Minibinder variants against a transposase IS200-like protein

The target is a transposase IS200-like domain-containing protein from Bacteroidota.

Target sequence: MSSGYKILETEGAYFLTFQIVGWVDIFTRKVYRDIVIDSLEYCRKNKSLNIFAYVIMSNHIHILAQSGQGDLSGFIRDFKSYTCKQFMSEILKSSESRRDWMKLIFEYHGKYKAKQQYQFWTNNNHAELIYSQKFIEQKVNYIHYNPVKNGLVEKPEDYLYSSARNYADKDALLDVIILNLGVKS

Starting binder sequence: GDDDDTLEEILEKLQLASEITDYTNDEIYKAEDIIFLLEEAKEKLEKEGKNGEAKAVDETIEQLKELIEKVKKLYKKVEDRLEEKLREQ

The predicted pose of the binder on its target:
């Protein structure tokens, strides 16, 4: 039940962009997009992450979210750590034809890390604190129309890896809290 | 030259290009937020019947959108070229 959720009456809702290093289009293959979905689902269920909108693009993701525990940085750390581990496992499989090339890029970006030799996500989260109802609508619309603007689909709700499906009351890969302002059905 | 680059040099150039693009993306996101504010201003001017001013704001919005798209395409093109060179290693 997401009716009446008032995002501006709760602290710390953010628009976030997570970018893959080297602009590697890792998410053109389904298995990597599914790793992101699995990690977001884990954070939603186990880290009290309130997800209001998301989209997984070819080399980056956008999320509108809030930590229900007041620990957004903990969510980001755990999300990036888990997905990095899972991405590396999948990249090393023989079925990944881009394996040798991607491994070199991610190893080079991670060469100064103490324990792990790989970096998948840039350090910047491009975080923007949500400060108005109109800003919420703009960011949700930005997220949902990203696949349309990039020519992947004709309508936002046709893109499987987007919360646009949730807002259109279609089958979706991940539950989100539907924001009750300006949403068209 | 570029054809003589070692693998390490290609990786370094790719990392640098990616870091510059990521930094530039922050400015692009801020510029897109400014476009949002300009669109709000355009709407208020239209509601007040100040259509000449609204048109001037709209022209600025379109110019800024075009610049952002050109910058995005340029960086993507550069990164694609470096990635292709790396895959040839």
């Amino acid at each position: 039940m997401s009716s009446g959720y008032k995002i501006l009456e709760t602290e710390g809702a953010y628009f976030l962009t997570f970018q893959i290093v080297g602009w590697v289009d890792i998410f053109t293959r389904k298995v990597y997009r599914d790793i992101v979905i699995d990690s977001l689902e884990y954070c939603r269920k186990n880290k009290s992450l309130n997800i209001f909108a998301y989209v997984i693009m070819s080399n980056h993701i956008h999320i509108l979210a809030q930590s229900g525990q007041g620990d957004l940085s903990g969510f980001i750390r755990d999300f990036k750590s888990y997905t990095c581990k899972q991405f590396m496992s999948e990249i090393l499989k023989s079925s990944e034809s881009r394996r040798d090339w991607m491994k070199l890029i991610f190893e080079y970006h991670g060469k100064y890390k103490a324990k792990q030799q790989y970096q998948f996500w840039t350090n910047n989260n491009h975080a923007e604190l949500i400060y108005s109802q109109k800003f919420i609508e703009q960011k949700v619309n930005y997220i949902h129309y990203n696949p349309v603007k990039n020519g992947l689909v004709e309508k936002p709700e046709d893109y499987l890896y987007s919360s646009a499906r949730n807002y259109a009351d279609k089958d979706a890969l991940l539950d989100v809290i539907i924001l009750n302002l300006g949403v068209k059905s | 030259g570029d054809d003589d680059d070692t693998l390490e040099e290609i990786l370094e150039k790719l990392q640098l290009a990616s870091e510059i693009t990521d930094y530039t993306n922050d400015e692009i996101y801020k510029a897109e937020d400014i476009i949002f504010l300009l669109e709000e201003a355009k709407e208020k001017l239209e509601k007040e019947g100040k259509n000449g001013e609204a048109k001037a704001v709209d022209e600025t919005i379109e110019q800024l959108k075009e610049l952002i798209e050109k910058v995005k395409k340029l960086y993507k093109k550069v990164e694609d070229r470096l990635e292709e060179k790396l895959r040839e290693q």

All structures and binding changes here are computed predictions, not measurements.

Round 1 tries Glu79Asp in the binder's second helix. The starting design cannot be placed reliably on the target, so Glu79 has no assignable partners. Introducing Glu79Asp lowers the predicted affinity. Aspartate keeps the negative charge on a shorter side chain, but the placement is still too uncertain to explain the loss, and the start remains the incumbent.

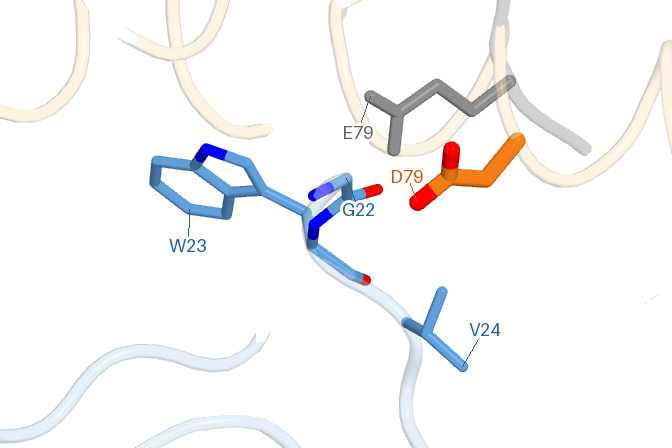
Glu79Asp near target Gly22, Trp23 and Val24, with the old binder laid onto the new pose, the old side chain gray, the new one orange and target residues blue. The close-ups each come from a single predicted structure, whose polar contacts are dashed; the text follows the consensus of the predictions, so the two can differ.

Round 2 tries Glu8Leu in the first helix, where the glutamate's contacts are likewise unknown. Glu8Leu is predicted to weaken binding and is dropped. Trading this charge for a hydrophobic side chain yields no dependable arrangement to interpret.

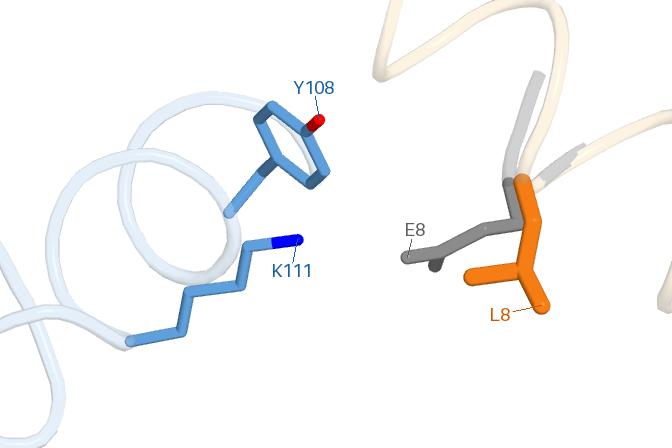
Glu8Leu near target Tyr108 and Lys111.

Round 3 is Thr21Val, at another first-helix position without established partners. The Thr21Val variant loses predicted affinity and is set aside. Valine has nearly the same shape, with a methyl replacing the hydroxyl, but the unresolved interface cannot show why that matters.

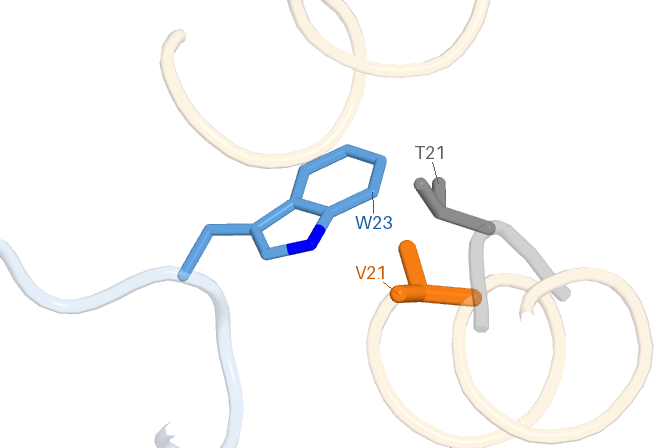
Thr21Val near target Trp23.

Round 4 tries Glu40Trp late in the first helix, again with no reliable contacts for the old residue. With this mutation, modelled binding suffers. The large aromatic ring does not settle the binder into a clear position, and the start stays in place.

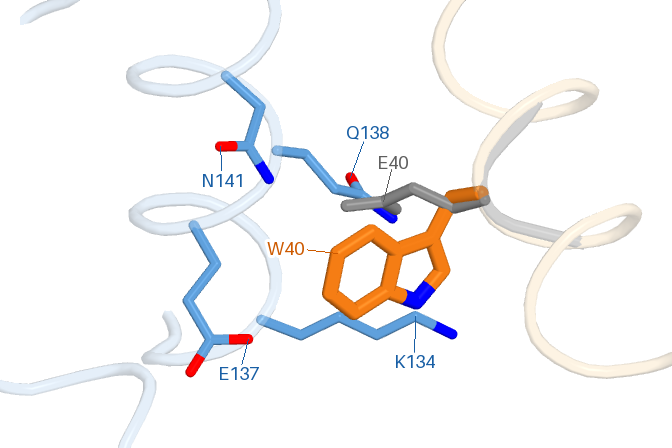
Glu40Trp near target Lys134, Glu137, Gln138 and Asn141, with the old binder laid onto the new pose.

Round 5 returns to binder Glu8, its partners still undefined, with Glu8Val. This variant is expected to fall short of the incumbent in binding. Valine thus joins leucine in being discarded here, and neither gives a complex trustworthy enough to suggest a cause.

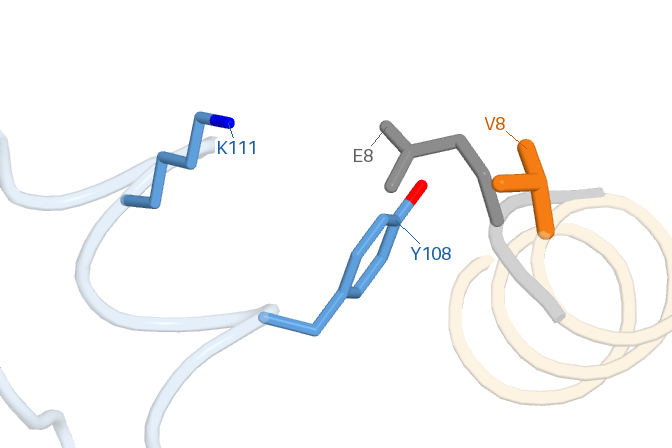
Glu8Val near target Tyr108 and Lys111.

Round 6 tries Asn25Phe midway along the first helix, replacing a small amide whose contacts are uncertain. Introducing it decreases the computed affinity, so the start is still the incumbent. Where the phenyl ring would sit on the target remains unclear.

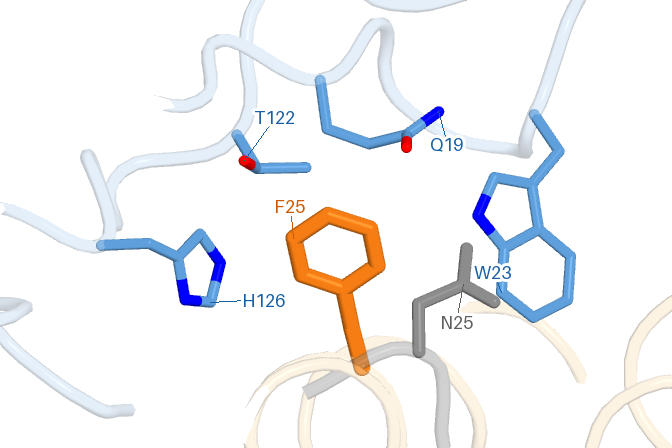
Asn25Phe near target Gln19, Trp23, Thr122 and His126, with the old binder laid onto the new pose.

Round 7 tries Glu79Met, replacing the second-helix glutamate that has no assignable partners. Glu79Met greatly improves predicted binding, and the variant becomes the incumbent. The binder now takes a well-defined position, with Met79 against target Gly22 and Trp23. A flexible, nonpolar side chain probably suits the glycine backbone and tryptophan ring better than a carboxylate, which is costly to strip of water.

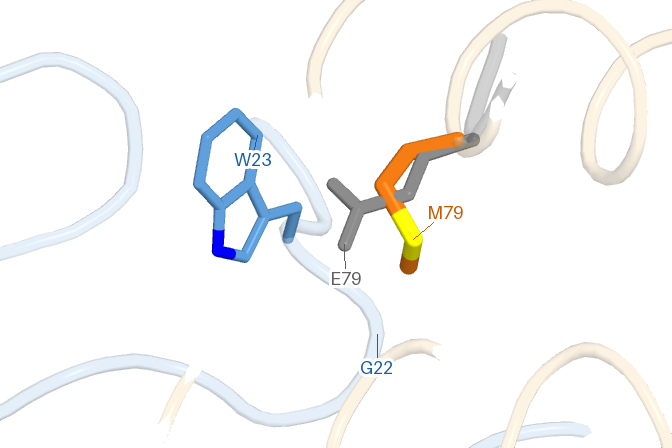
Glu79Met near target Gly22 and Trp23.

Round 8 adds Asp22Glu in the first helix. Binder Asp22 hydrogen bonds to target Thr122 and His126 and also rests against Thr122. The Asp22Glu variant loses predicted affinity and is not kept. Glu22 still touches Thr122 but makes neither hydrogen bond. Elsewhere, binder Ser18, Lys72 and Leu86 gain contacts, while Glu8 and Leu11 lose theirs with target Tyr108 and Ile105, respectively. In this background, the extra methylene seems to disturb the polar fit and shift the interface.

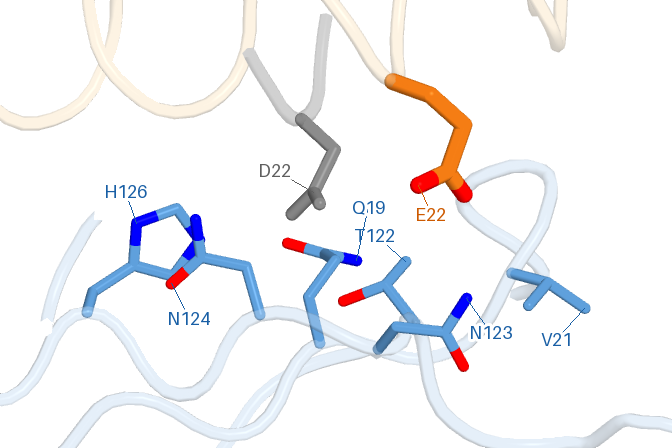
Asp22Glu near target Gln19, Thr122, Asn124 and His126.

Round 9 tries Tyr75Gln in the second helix, where the tyrosine lies against target Trp23. With Tyr75Gln, modelled binding improves by a large margin, and the mutation joins Glu79Met in the incumbent. Gln75 still meets Trp23, and binder Leu37 now reaches target Phe135. The slimmer side chain may let the whole binder seat better, although these small contact changes do not fully explain so large a gain.

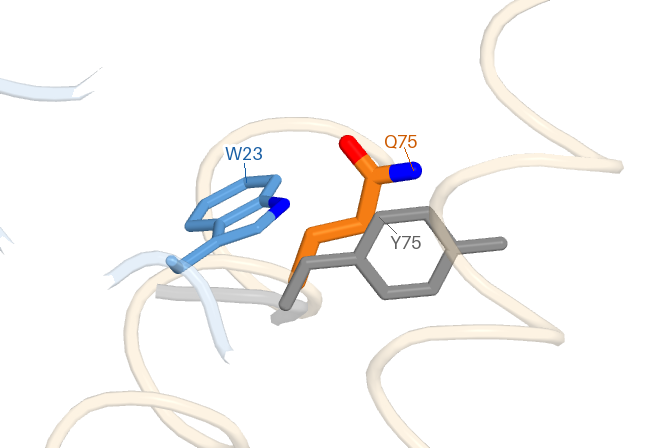
Tyr75Gln near target Trp23.

Round 10 tries Asp33Gly in the first helix. Asp33 sits near the like charge of target Glu128, but it also contacts target Phe135 and forms a salt bridge with Lys139. Given Asp33Gly, the variant is expected to bind less well than the incumbent, so Asp33 stays. Glycine holds no lasting contact, and binder Glu8 loses its interactions with target Tyr108 and Lys111. Any relief from repulsion is probably outweighed by the lost contacts and by glycine's tendency to loosen a helix.

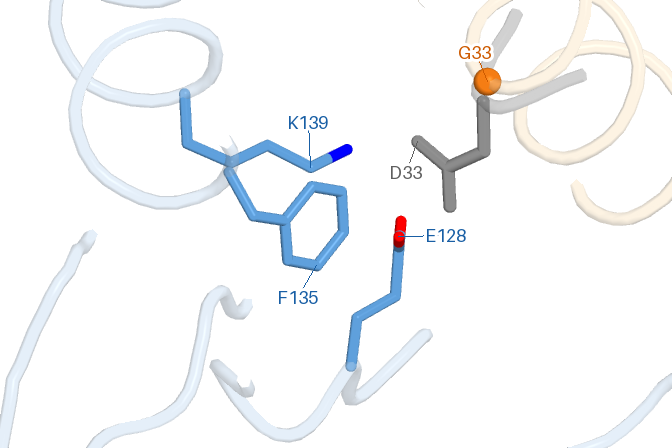
Asp33Gly near target Glu128, Phe135 and Lys139.

Round 11 tries Met79Lys, replacing the methionine that covers target Gly22 and Trp23. Introducing Met79Lys reduces predicted affinity, so methionine is retained. Lys79 touches Trp23 and forms a salt bridge with target Asp25, but leaves Gly22. The binder also rearranges around Trp23: Leu14 and Ala17 gain contact, Thr21 loses its hydrogen bond and Gln75 loses its packing. Binder Glu8 no longer hydrogen bonds to target Tyr108 either. Taken with glutamate and aspartate, lysine suggests that position 79 prefers a nonpolar side chain to either charge, even when a salt bridge is available.

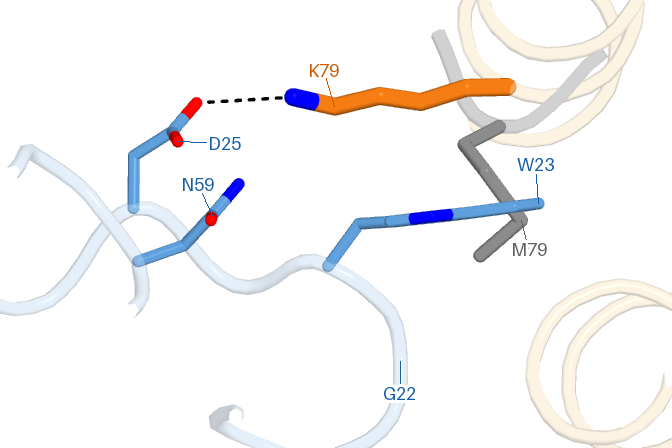
Met79Lys near target Gly22, Trp23, Asp25 and Asn59.

Round 12 repeats Asp22Glu, now with Gln75 present. Asp22 again leans on target Thr122 and hydrogen bonds to it and to His126. The mutation has little effect on predicted binding and is not carried forward. This time Glu22 keeps both hydrogen bonds and fits against target Gln19, Thr122 and His126. Comparison with round 8 suggests that preserving those bonds matters more than side-chain length itself.

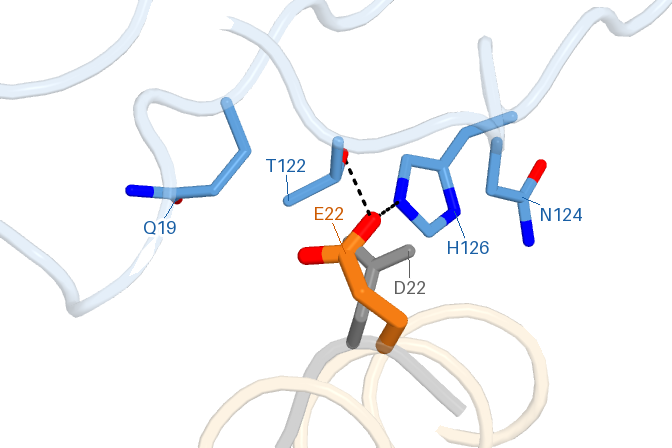
Asp22Glu near target Gln19, Thr122, Asn124 and His126.

Round 13 tries Glu40Leu, replacing a first-helix glutamate that forms a salt bridge with target Lys134. The Glu40Leu variant roughly keeps its predicted affinity, and the incumbent stands. Leu40 lies against the same lysine, so nonpolar contact with that long side chain may compensate for the lost charge pair.

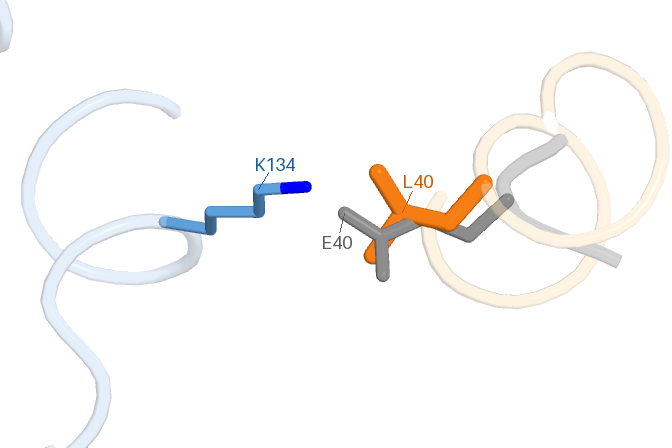
Glu40Leu near target Lys134.

Round 14 tries Glu83His in the second helix, where the glutamate has no persistent contact with the target. With Glu83His, computed binding improves, and the incumbent takes up the mutation. His83 hydrogen bonds to the backbone of target Gly22 and rests against Val24. Histidine offers both a hydrogen-bonding group and a flat ring, which plausibly extends the patch held by Met79 one helical turn away.

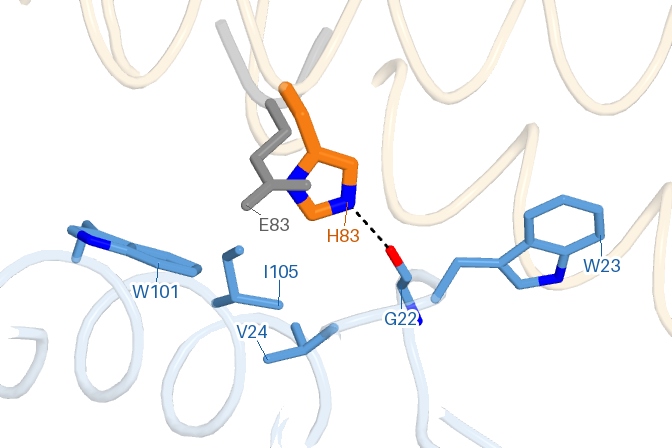
Glu83His near target Gly22, Trp23, Val24, Trp101 and Ile105.

Round 15 tries Glu32Met in the first helix, where the glutamate only grazes target Tyr142. Given Glu32Met, the variant is expected to bind about as well as the incumbent, and it is not adopted. Met32 makes fuller contact with Tyr142, but that extra packing apparently adds little.

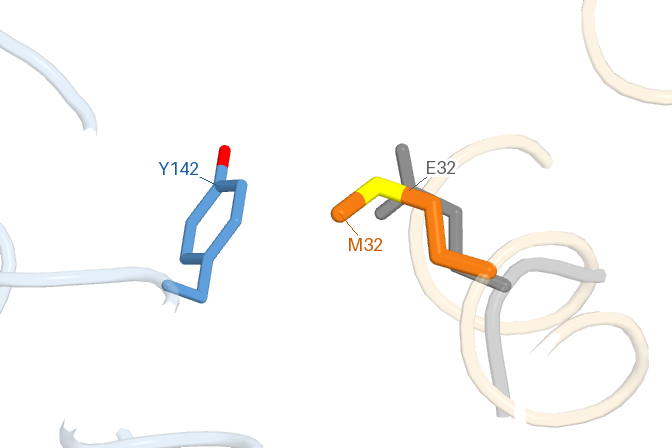
Glu32Met near target Tyr142.

The best design overall carries Tyr75Gln, Glu79Met and Glu83His. It has a confidently modelled interface and is predicted to bind far better than the start.

Final binder sequence: GDDDDTLEEILEKLQLASEITDYTNDEIYKAEDIIFLLEEAKEKLEKEGKNGEAKAVDETIEQLKELIEKVKKLQKKVMDRLHEKLREQ

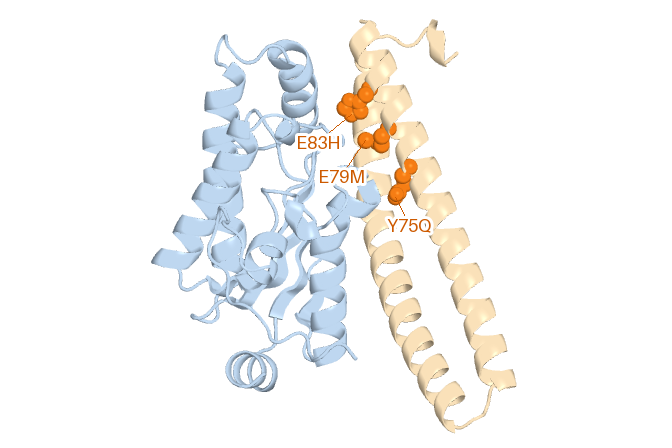
The final complex, with the target pale blue, the binder pale orange and the side chains from Tyr75Gln, Glu79Met and Glu83His as orange spheres.

The predictions favor a binder whose second helix fits the target loop from Gly22 to Val24. That means a flexible nonpolar methionine at position 79, glutamine in preference to the bulkier tyrosine at 75, and a side chain at 83, such as histidine, that can both pack and hydrogen bond to the backbone. From the first helix, the small hydroxyl-bearing Ser18 and Thr21 add hydrogen bonds to the same loop.

Beyond that loop, the favored design sets leucines 7, 11, 14 and 86 against the target patch at Leu104 and Ile105, with binder Glu8, Glu12 and Gln15 around target Tyr108. Binder Asp22 and Asp26 supply carboxylates to the polar patch of target Thr122, Asn124 and His126, beside the binder's aromatic Tyr29. Hydrophobic Phe36 and Leu37 cover target Phe135, while acidic Asp33 and Glu40 pair with target Lys139 and Lys134, though leucine serves about as well at 40.

The predictions argue against a charge at binder position 79, glycine at 33, and changes that cost position 22 its hydrogen bonds. They also give no support to adding hydrophobic residues indiscriminately, although the losses at 8, 21, 25 and 40 come from binders with uncertain placement and say little about the fit at those sites.